The starting design is an 89-residue, three-helix minibinder that lays its first helix across a HEAT repeat protein from Zetaproteobacteria (possibly one domain of it).

Target: MVEEFANDEERTLFLLETLLNKNESLQLRDSAATYLGHHDSDKALKSLIECACNDHEDARLLTACGDAIAEIWDRNKNFDIDVVLAQVAIPAQLEIRGWINSK

Starting design: NLERLVREYIEYKLGKIIERTIRRARYYASLVREAARQQGIGAALRLARRSARLVRDFFISQLEFFPDGLENVSPQELARAVRADGPDR

This is the structural model for those sequences.
Amino acid sequence: MVEEFANDEERTLFLLETLLNKNESLQLRDSAATYLGHHDSDKALKSLIECACNDHEDARLLTACGDAIAEIWDRNKNFDIDVVLAQVAIPAQLEIRGWINSK
Amino acid sequence: NLERLVREYIEYKLGKIIERTIRRARYYASLVREAARQQGIGAALRLARRSARLVRDFFISQLEFFPDGLENVSPQELARAVRADGPDR
């Protein structure tokens, strides 16, 4: 089936396309953001941050982006989370602060 | 089996909602404790009441978003999204 993914990179690209497609349903975009948190792709992280910085996005999607960013950060600790906190919209910021607080 | 995959997707999303809500509640609890230290018990109690409402409203918003999205996603797409979360390490 065309829907099956050959590898993690192809899966990541599908999720990124879904997240960044503003014509896609918010439920699918939320799921895409949530699942991207399980991937260590630099492209996934950059796209999540880009989405999380857009104050016009739905607060629930912004929450999912913040959740995914924090999950990547907690796993790898290879970027400065305070720099991200300074950029992102409030719903994403609150989720990231929740992750930091639980450490 | 499509029924199993849809059930797994639902369980995963519900788990995420619960985790996010607990994390939010714990974060607000930390702010309440800091308010008690810096501003006293009265300020802490006012913040605690507001925080309880915010956690409730956050949980409700997460649940409303979740049901609204399922009717627009094919069961096969849901199954693929769940499997995209395969060996995540």
């Amino acid at each position: 089936m065309v829907e099956e993914f050959a590898n993690d990179e192809e899966r990541t690209l599908f999720l990124l396309e879904t997240l960044l497609n503003k014509n896609e349903s918010l439920q699918l975009r939320d799921s895409a953001a949530t699942y991207l948190g399980h991937h260590d792709s630099d492209k996934a992280l950059k796209s999540l941050i880009e989405c999380a910085c857009n104050d016009h996005e739905d607060a629930r999607l912004l929450t999912a982006c913040g959740d995914a960013i924090a999950e990547i950060w907690d796993r790898n600790k290879n970027f400065d989370i305070d720099v991200v906190l300074a950029q992102v919209a409030i719903p994403a910021q609150l989720e990231i602060r929740g992750w930091i607080n639980s450490k | 089996n499509l029924e199993r995959l849809v059930r797994e997707y639902i369980e995963y999303k519900l788990g995420k909602i619960i985790e996010r809500t607990i994390r939010r509640a714990r974060y607000y609890a930390s702010l309440v404790r800091e308010a008690a230290r810096q501003q006293g018990i009265g300020a802490a109690l006012r913040l605690a009441r507001r925080s309880a409402r915010l956690v409730r409203d956050f949980f409700i918003s997460q649940l409303e978003f979740f049901p609204d999205g399922l009717e627009n996603v094919s069961p096969q797409e849901l199954a693929r999204a769940v499997r995209a979360d395969g060996p995540d390490r």

On binder helix 1, Lys13, Lys16, Arg20, Arg23 and Arg24 face the target's acidic Asp30, Asp67, Glu71 and Glu95, while Tyr9 and Tyr12 rest against target Tyr35. Helix 2 lies by target Arg60, and helix 3 touches target Arg11 and Tyr35. All structures, and all verdicts on whether binding rises, falls or holds, are computed rather than measured. Each step is compared with the reference, meaning the best design so far. Residues belong to the binder unless assigned to the target.

Step 1, p.Arg24Trp/p.Phe65Leu/p.Arg83Tyr/p.Asp88Thr, gives a large predicted loss. In the reference, Arg24 pairs with target Glu95, and Phe65 on helix 2 covers target Leu26, Asp30 and Arg60; the other two positions only graze the surface. The variant cannot be placed reliably, so no culprit can be identified.

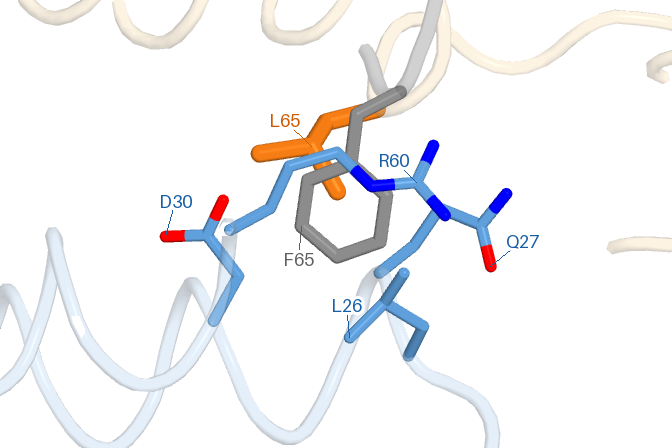
p.Phe65Leu beside target Leu26, Gln27, Asp30 and Arg60, with the old side chain gray, the new one orange and target residues blue. Here and below, any dashes link polar atoms that lie close in one sampled model; some don't hold up in repeat predictions, and the text doesn't count them.

Step 2, p.Tyr12Phe/p.Lys13Met/p.Ser74Asn, is expected to enhance affinity and becomes the reference. Phe12 gives up a hydrogen bond to target His38 but still lies against target Thr34, Tyr35 and His38. Met13 trades a salt bridge with target Asp30 for contact with target Thr34, and loop residue 74 stays clear of the interface. Shedding polar groups may make this patch cheaper to bury, though no mutation is isolated.

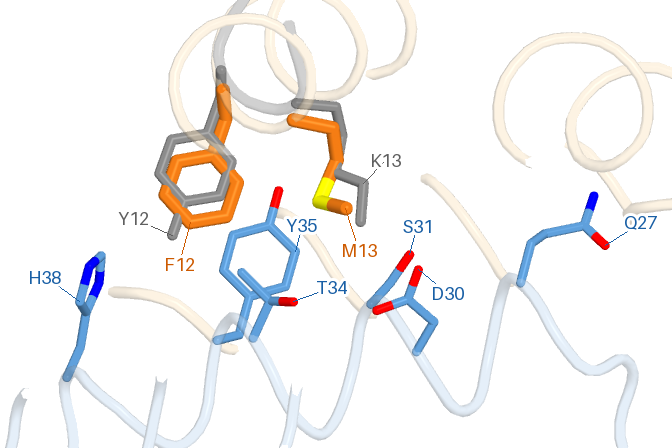
p.Tyr12Phe/p.Lys13Met near target Asp30, Thr34, Tyr35 and His38.

Step 3, p.Phe12Trp/p.Lys16Met/p.Ser30Gly/p.Ala84Tyr, is predicted to bind far worse, with no trustworthy complex. It removes the side chains that pair with target Asp67 and Glu71 (Lys16) and hydrogen-bond to target Asn101 (Ser30). It also enlarges Ala84, which nestles among target Phe5, Arg11, Phe14 and Leu15. Crowding there or at position 12 is plausible, as is the cost of lost charge pairing.

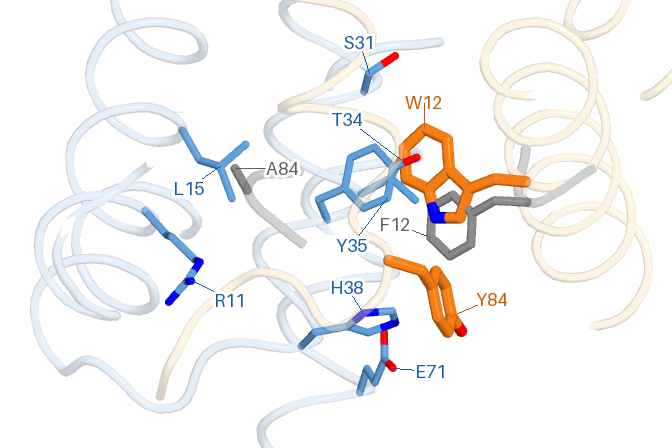
p.Ala84Tyr/p.Phe12Trp laid onto the earlier pose, near target Arg11, Leu15, Tyr35 and His38.

In step 4, p.Phe65Gln/p.Arg83Val, predicted binding is essentially unchanged. Gln65 replaces the ring's broad contact with a hydrogen bond to target Asp30. Val83 on helix 3 still touches target Val2 and Phe5 but cannot pair with target Glu4. Apparently neither the ring nor that salt bridge is essential. The reference stays.

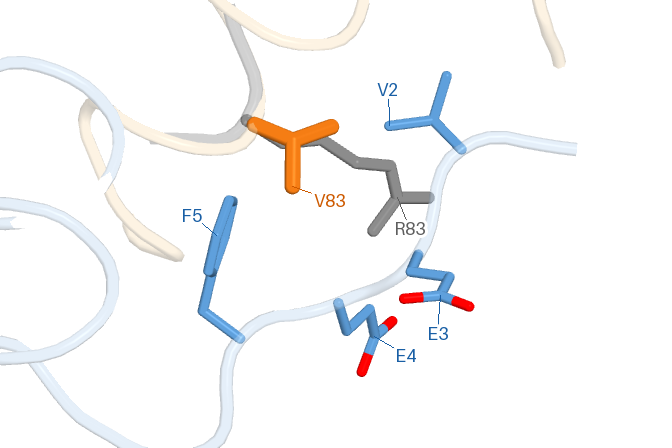
p.Arg83Val beside target Val2, Glu3, Glu4 and Phe5.

Step 5, p.Lys16Gln/p.Arg20Ile/p.Tyr27Glu, is expected to reduce affinity sharply, and the binder has no dependable placement. Lys16 and Arg20 both paired with target Asp67, Arg20 also hydrogen-bonded to target Thr34, and Tyr27 lay across target Arg97, Gly98 and Asn101. Removing two positive charges and adding a negative one probably suits this acidic face poorly.

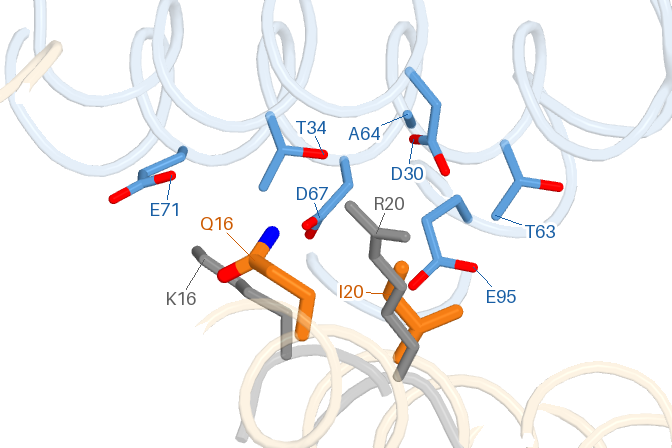
p.Arg20Ile/p.Lys16Gln laid onto the earlier pose, near target Thr34, Asp67, Glu71 and Glu95.

Step 6, p.Arg24Tyr/p.Glu77Met/p.Gly86Glu/p.Asp88Tyr, leaves predicted binding about level and is not kept. Tyr24 stays against target Leu94 but loses the salt bridge to target Glu95. Met77 removes a negative charge near target Glu24 and reaches target Phe14. In the tail, Tyr88 meets target His38 and His39, while Glu86 finds no partner. Gains and losses may cancel.

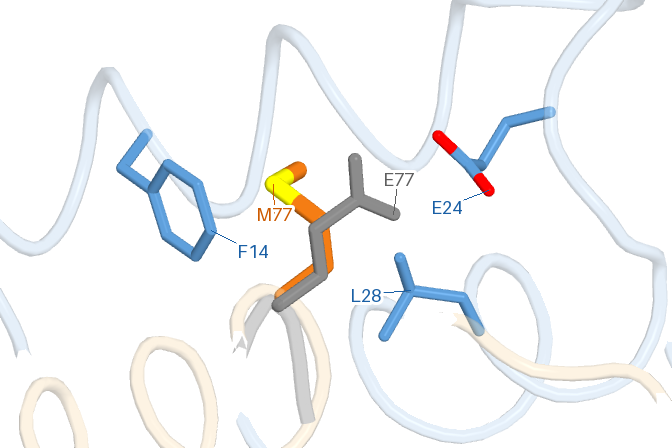
p.Glu77Met near target Phe14, Glu24 and Leu28.

For step 7, p.Phe12Tyr/p.Arg23Ile/p.Phe65Lys, the result is a large predicted loss, without a credible pose. Tyr12 merely restores a starting residue, so suspicion falls on the other two. Isoleucine cannot reproduce Arg23's salt bridges with target Asp67 and Glu95, and Lys65 would put a positive charge where the ring met target Leu26 and Arg60.

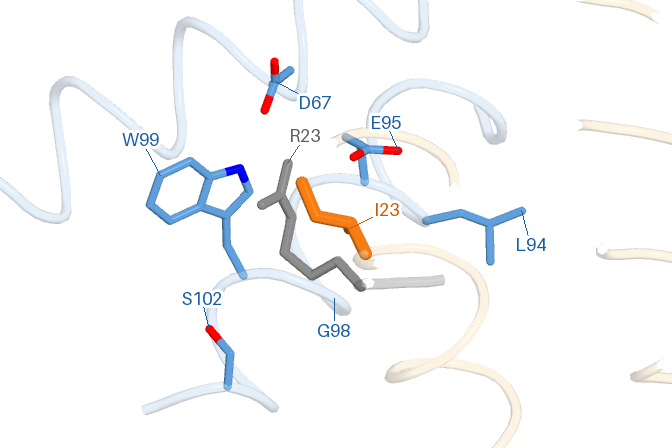
p.Arg23Ile laid onto the earlier pose, near target Asp67, Glu95, Gly98 and Trp99.

Step 8, p.Tyr9Phe/p.Glu77Arg, makes no real difference to predicted binding, so the reference holds. Phe9 still touches target Ser31, minus the hydrogen bond. Arg77 turns a like-charge approach into salt bridges with target Glu17 and Glu24 and hydrogen-bonds to target Thr18. That looks attractive, but exposed ion pairs often barely repay the cost of displacing water, which may be the case here.

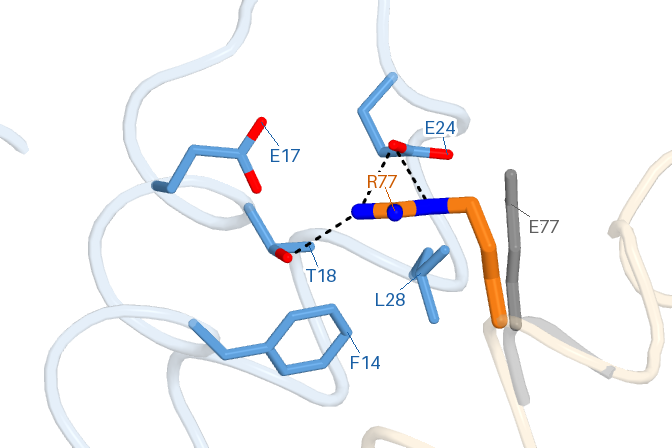
p.Glu77Arg among target Phe14, Glu17, Thr18, Glu24 and Leu28.

Step 9, p.Ile10Arg/p.Arg24Leu/p.Leu47Phe/p.Arg83Leu, is predicted to bind more weakly. Leu24 loses the salt bridge to target Glu95 and, unlike Tyr24 earlier, most of the contact with target Leu94. Leu83 keeps target Phe5 but lets go of target Val2 and Glu4. Positions 10 and 47 make no lasting target contact, so any effect from them would presumably come through the binder's fold.

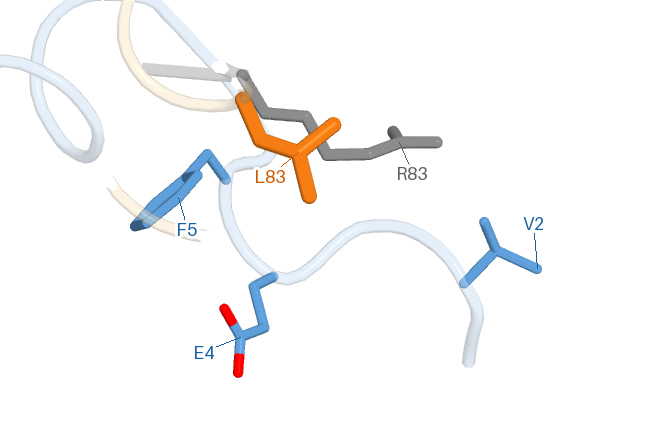
p.Arg83Leu beside target Val2, Glu4 and Phe5.

Step 10, p.Tyr9Phe/p.Ala81Phe, brings a predicted gain and is carried forward. Ala81 on helix 3 hardly reached the target, whereas Phe81 fills a largely hydrophobic pocket lined by target Phe14, Leu15, Thr18, Leu28, Ser31, Ala32 and Tyr35. Phe9 loses its hydrogen bond but touches target Ser31 and Tyr35. Since Phe9 came with no gain in step 8, filling the pocket is the likelier explanation, although the two may cooperate.

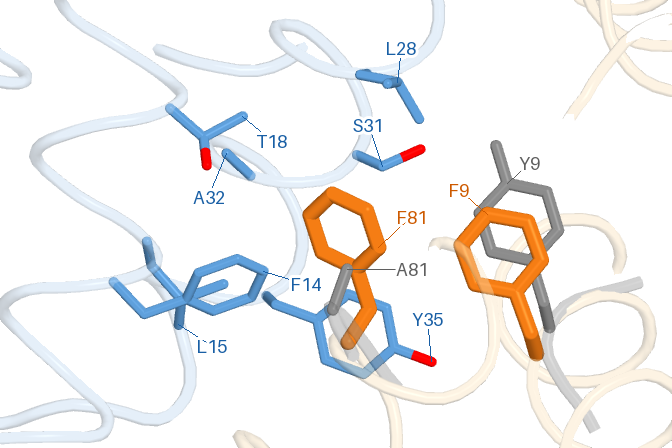
p.Ala81Phe/p.Tyr9Phe with target Phe14, Leu15, Leu28, Ser31 and Tyr35.

With step 11, p.Phe65Leu/p.Pro67Leu/p.Val82Ala/p.Arg83Leu, predicted binding is improved, and this becomes the reference. Phe65 had retreated to touching only target Gln27, and Leu65 regains target Leu26, Asp30 and Arg60. Leu83 drops the salt bridge with target Glu4 but adds contact with target Val2. Ala82 only brushes target Tyr35, and Leu67 is off the interface, though replacing proline may steady helix 2. Both Leu65 and Leu83 appeared in earlier losing combinations, so a failed set does not condemn each member.

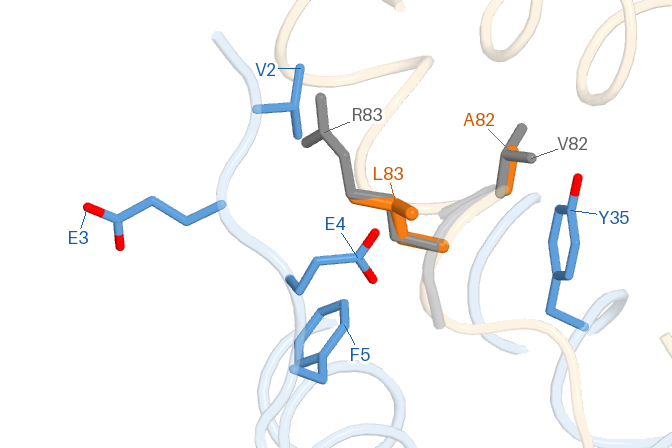
p.Arg83Leu/p.Val82Ala near target Val2, Glu4, Phe5 and Tyr35.

Step 12, p.Met13Trp/p.Arg80Met/p.Ala82Val/p.Gly86His, is expected to reduce affinity. Trp13 adds a hydrogen bond to target Tyr35, and Met80 leaves target Phe5 for the pocket residues that surround Phe81. Meanwhile, His86 loses glycine's backbone hydrogen bond to target His39, Val82 makes no steady contact, and Phe9 parts from target Ser31. The new side chains may disturb an already filled site, but the contacts do not settle it.

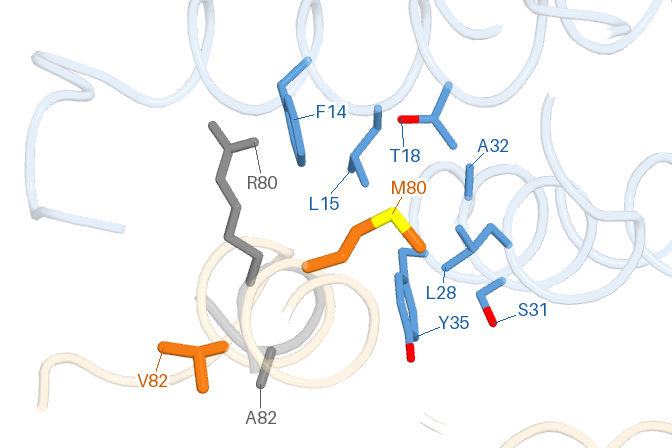
p.Arg80Met/p.Ala82Val near target Phe14, Leu15, Thr18 and Tyr35.

After step 13, p.Glu77Gln/p.Phe81His/p.Ala84Asp, predicted binding is about the same, and the reference stands. His81 occupies most of the same pocket and hydrogen-bonds to target Ser31, suggesting that a more polar ring can also serve. Gln77 keeps the contact with target Leu28. Asp84 gives up alanine's contacts with target Phe5, Phe14, Leu15 and His39 at no evident net cost.

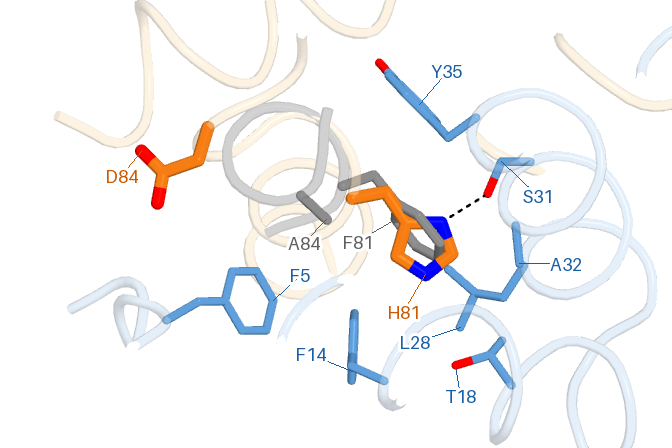
p.Phe81His/p.Ala84Asp near target Phe5, Phe14, Leu28, Ser31 and Tyr35.

Step 14, p.Lys16Pro/p.Arg20Met/p.Leu65Lys/p.Ala84Pro, is predicted to bind much more weakly, and no convincing complex emerges. The side chains at 16 and 20 can no longer pair with target Glu71 and Asp67, and lysine again replaces a nonpolar neighbor of target Arg60. The prolines could also distort helices 1 and 3. Any of these might be enough.

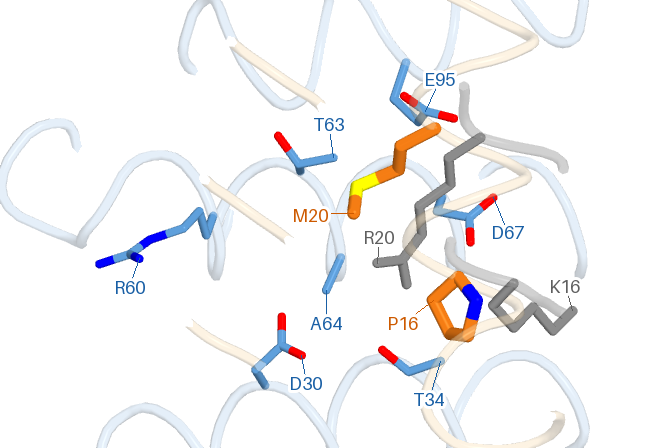
p.Arg20Met/p.Lys16Pro laid onto the earlier pose, near target Thr34, Asp67 and Glu95.

Step 15, p.Gln76Glu/p.Gly86Arg, is predicted to be neutral and is not adopted. Glu76 touches target Val2 just as glutamine did. Arg86 exchanges the backbone hydrogen bond to target His39 for contact with that residue and a salt bridge to target Asp8. As in step 8, an extra ion pair at the rim seems to buy little.

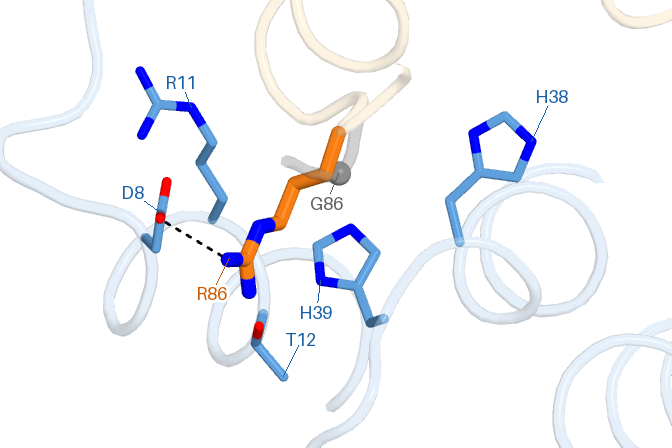
p.Gly86Arg near target Asp8, Arg11, His38 and His39.

In step 16, p.Arg7Glu/p.Phe12Tyr/p.Leu83Arg/p.Gly86Pro, predicted binding holds steady, as does the reference. Tyr12 recovers its hydrogen bond to target His38, and Arg83 its salt bridge to target Glu4. Pro86 leans on target His38 and His39, while Glu7 is away from the target. These reversions suggest that neither Phe12 nor Leu83 alone drove the earlier gains.

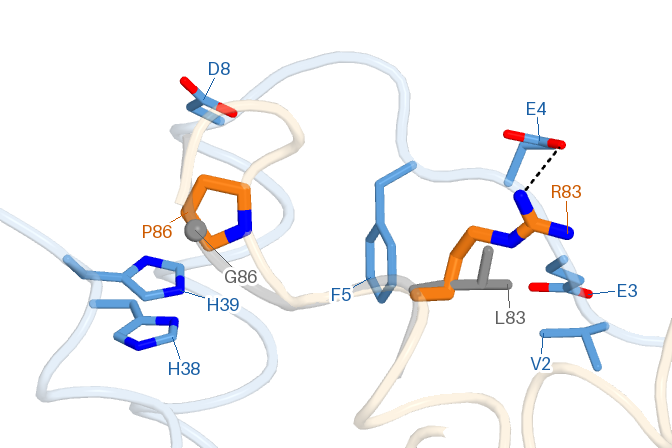
p.Leu83Arg/p.Gly86Pro near target Glu4, Phe5, His38 and His39.

Step 17, p.Phe12Tyr/p.Met13Gln, gives neither a predicted gain nor a loss and is set aside. Tyr12 again bonds to target His38, while Gln13 only skims target Ser31, Thr34 and Tyr35, which methionine contacted firmly. Step 2 may therefore have owed more to removing lysine than to adding methionine, though the background has since changed.

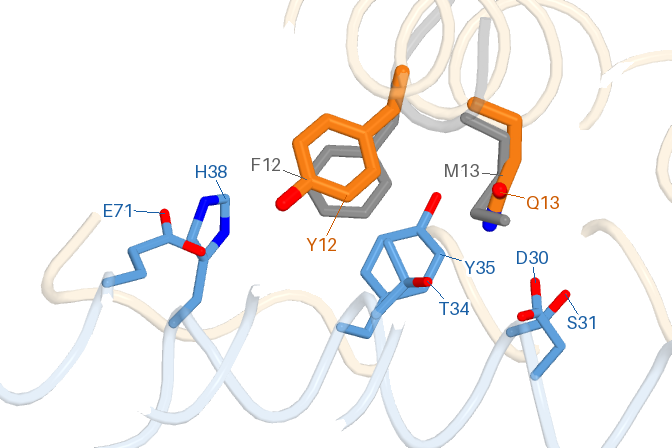
p.Phe12Tyr/p.Met13Gln beside target Ser31, Thr34, Tyr35 and His38.

Step 18, p.Glu8Met/p.Tyr27Phe/p.Leu65Val/p.Leu83Val, is predicted to bind about as well as the reference, which stays. Phe27 keeps tyrosine's contacts with target Arg97, Gly98 and Asn101, so the hydroxyl looks dispensable. Val65 reaches the same target residues as leucine, Val83 retains target Val2 and Phe5, and position 8 remains marginal.

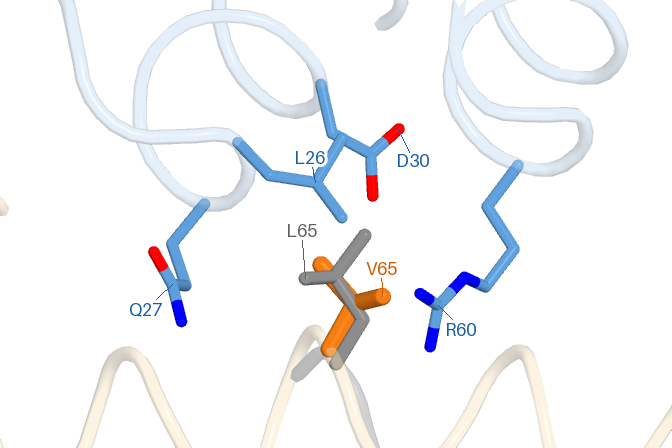
p.Leu65Val beside target Leu26, Gln27, Asp30 and Arg60.

For step 19, p.Lys16Glu/p.Leu65Gln/p.Gly69Val/p.Ala82Gly, predicted binding is reduced. Glu16 replaces a salt bridge with a negative charge close to target Asp67 and Glu71, making repulsion the leading suspect. Gln65 hydrogen-bonds to target Asp30, as it did without net harm in step 4. Val69 gains contact with target Gln27, while Gly82 still scarcely reaches target Tyr35 and may loosen helix 3. The pose survives, so losing Lys16 may not by itself explain the earlier collapses.

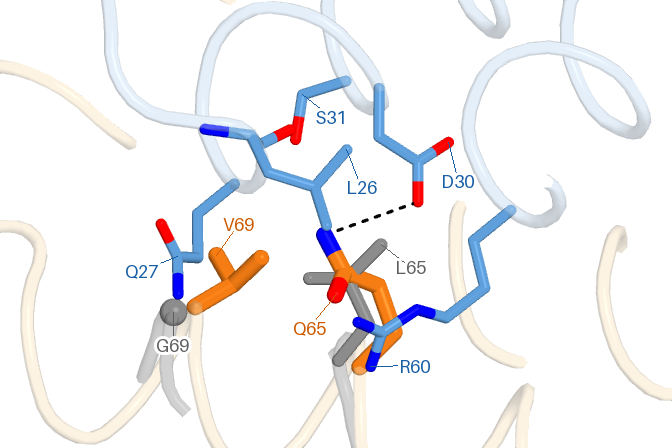
p.Leu65Gln/p.Gly69Val near target Leu26, Gln27, Asp30 and Arg60.

The best design overall is the one from step 11, which combines the mutations of steps 2, 10 and 11. It is predicted to bind far better than the start, with a confidently modelled interface.

Final design: NLERLVREFIEFMLGKIIERTIRRARYYASLVREAARQQGIGAALRLARRSARLVRDFFISQLELFLDGLENVNPQELARFALADGPDR

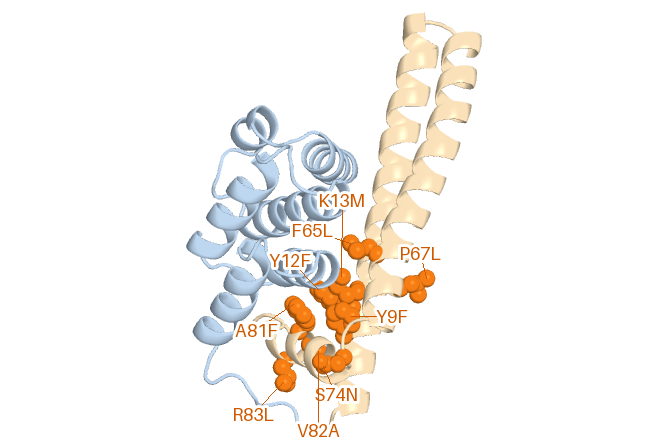
The whole final complex, with the target pale blue, the binder pale orange and side chains that differ from the start as orange spheres.

For this target, the predictions favor a basic helix 1 against the acidic patch formed by target Asp67, Glu71 and Glu95. Keep Lys16, Arg20 and Arg23, since every variant replacing one of them is predicted to bind worse, although always alongside other mutations. Position 24 accepts arginine or tyrosine, both of which reach target Leu94.

Around that charged center, the predictions favor rings and uncharged contacts. Position 81 wants a ring, phenylalanine or histidine, in the pocket between target Phe14, Leu28 and Tyr35. Phenylalanine or tyrosine suits positions 9, 12 and 27, and methionine or glutamine suits 13. Leucine or valine fits at 65, beside target Leu26 and Arg60, while 83 accepts leucine, valine or arginine.

The predictions argue against a negative charge at 16 and, less cleanly, against lysine at 65, tryptophan at 12, 13 or 24, tyrosine at 84 and prolines in the contacting parts of the helices. Extra salt bridges from peripheral positions 77, 83 and 86 bring no predicted gain in the combinations tried.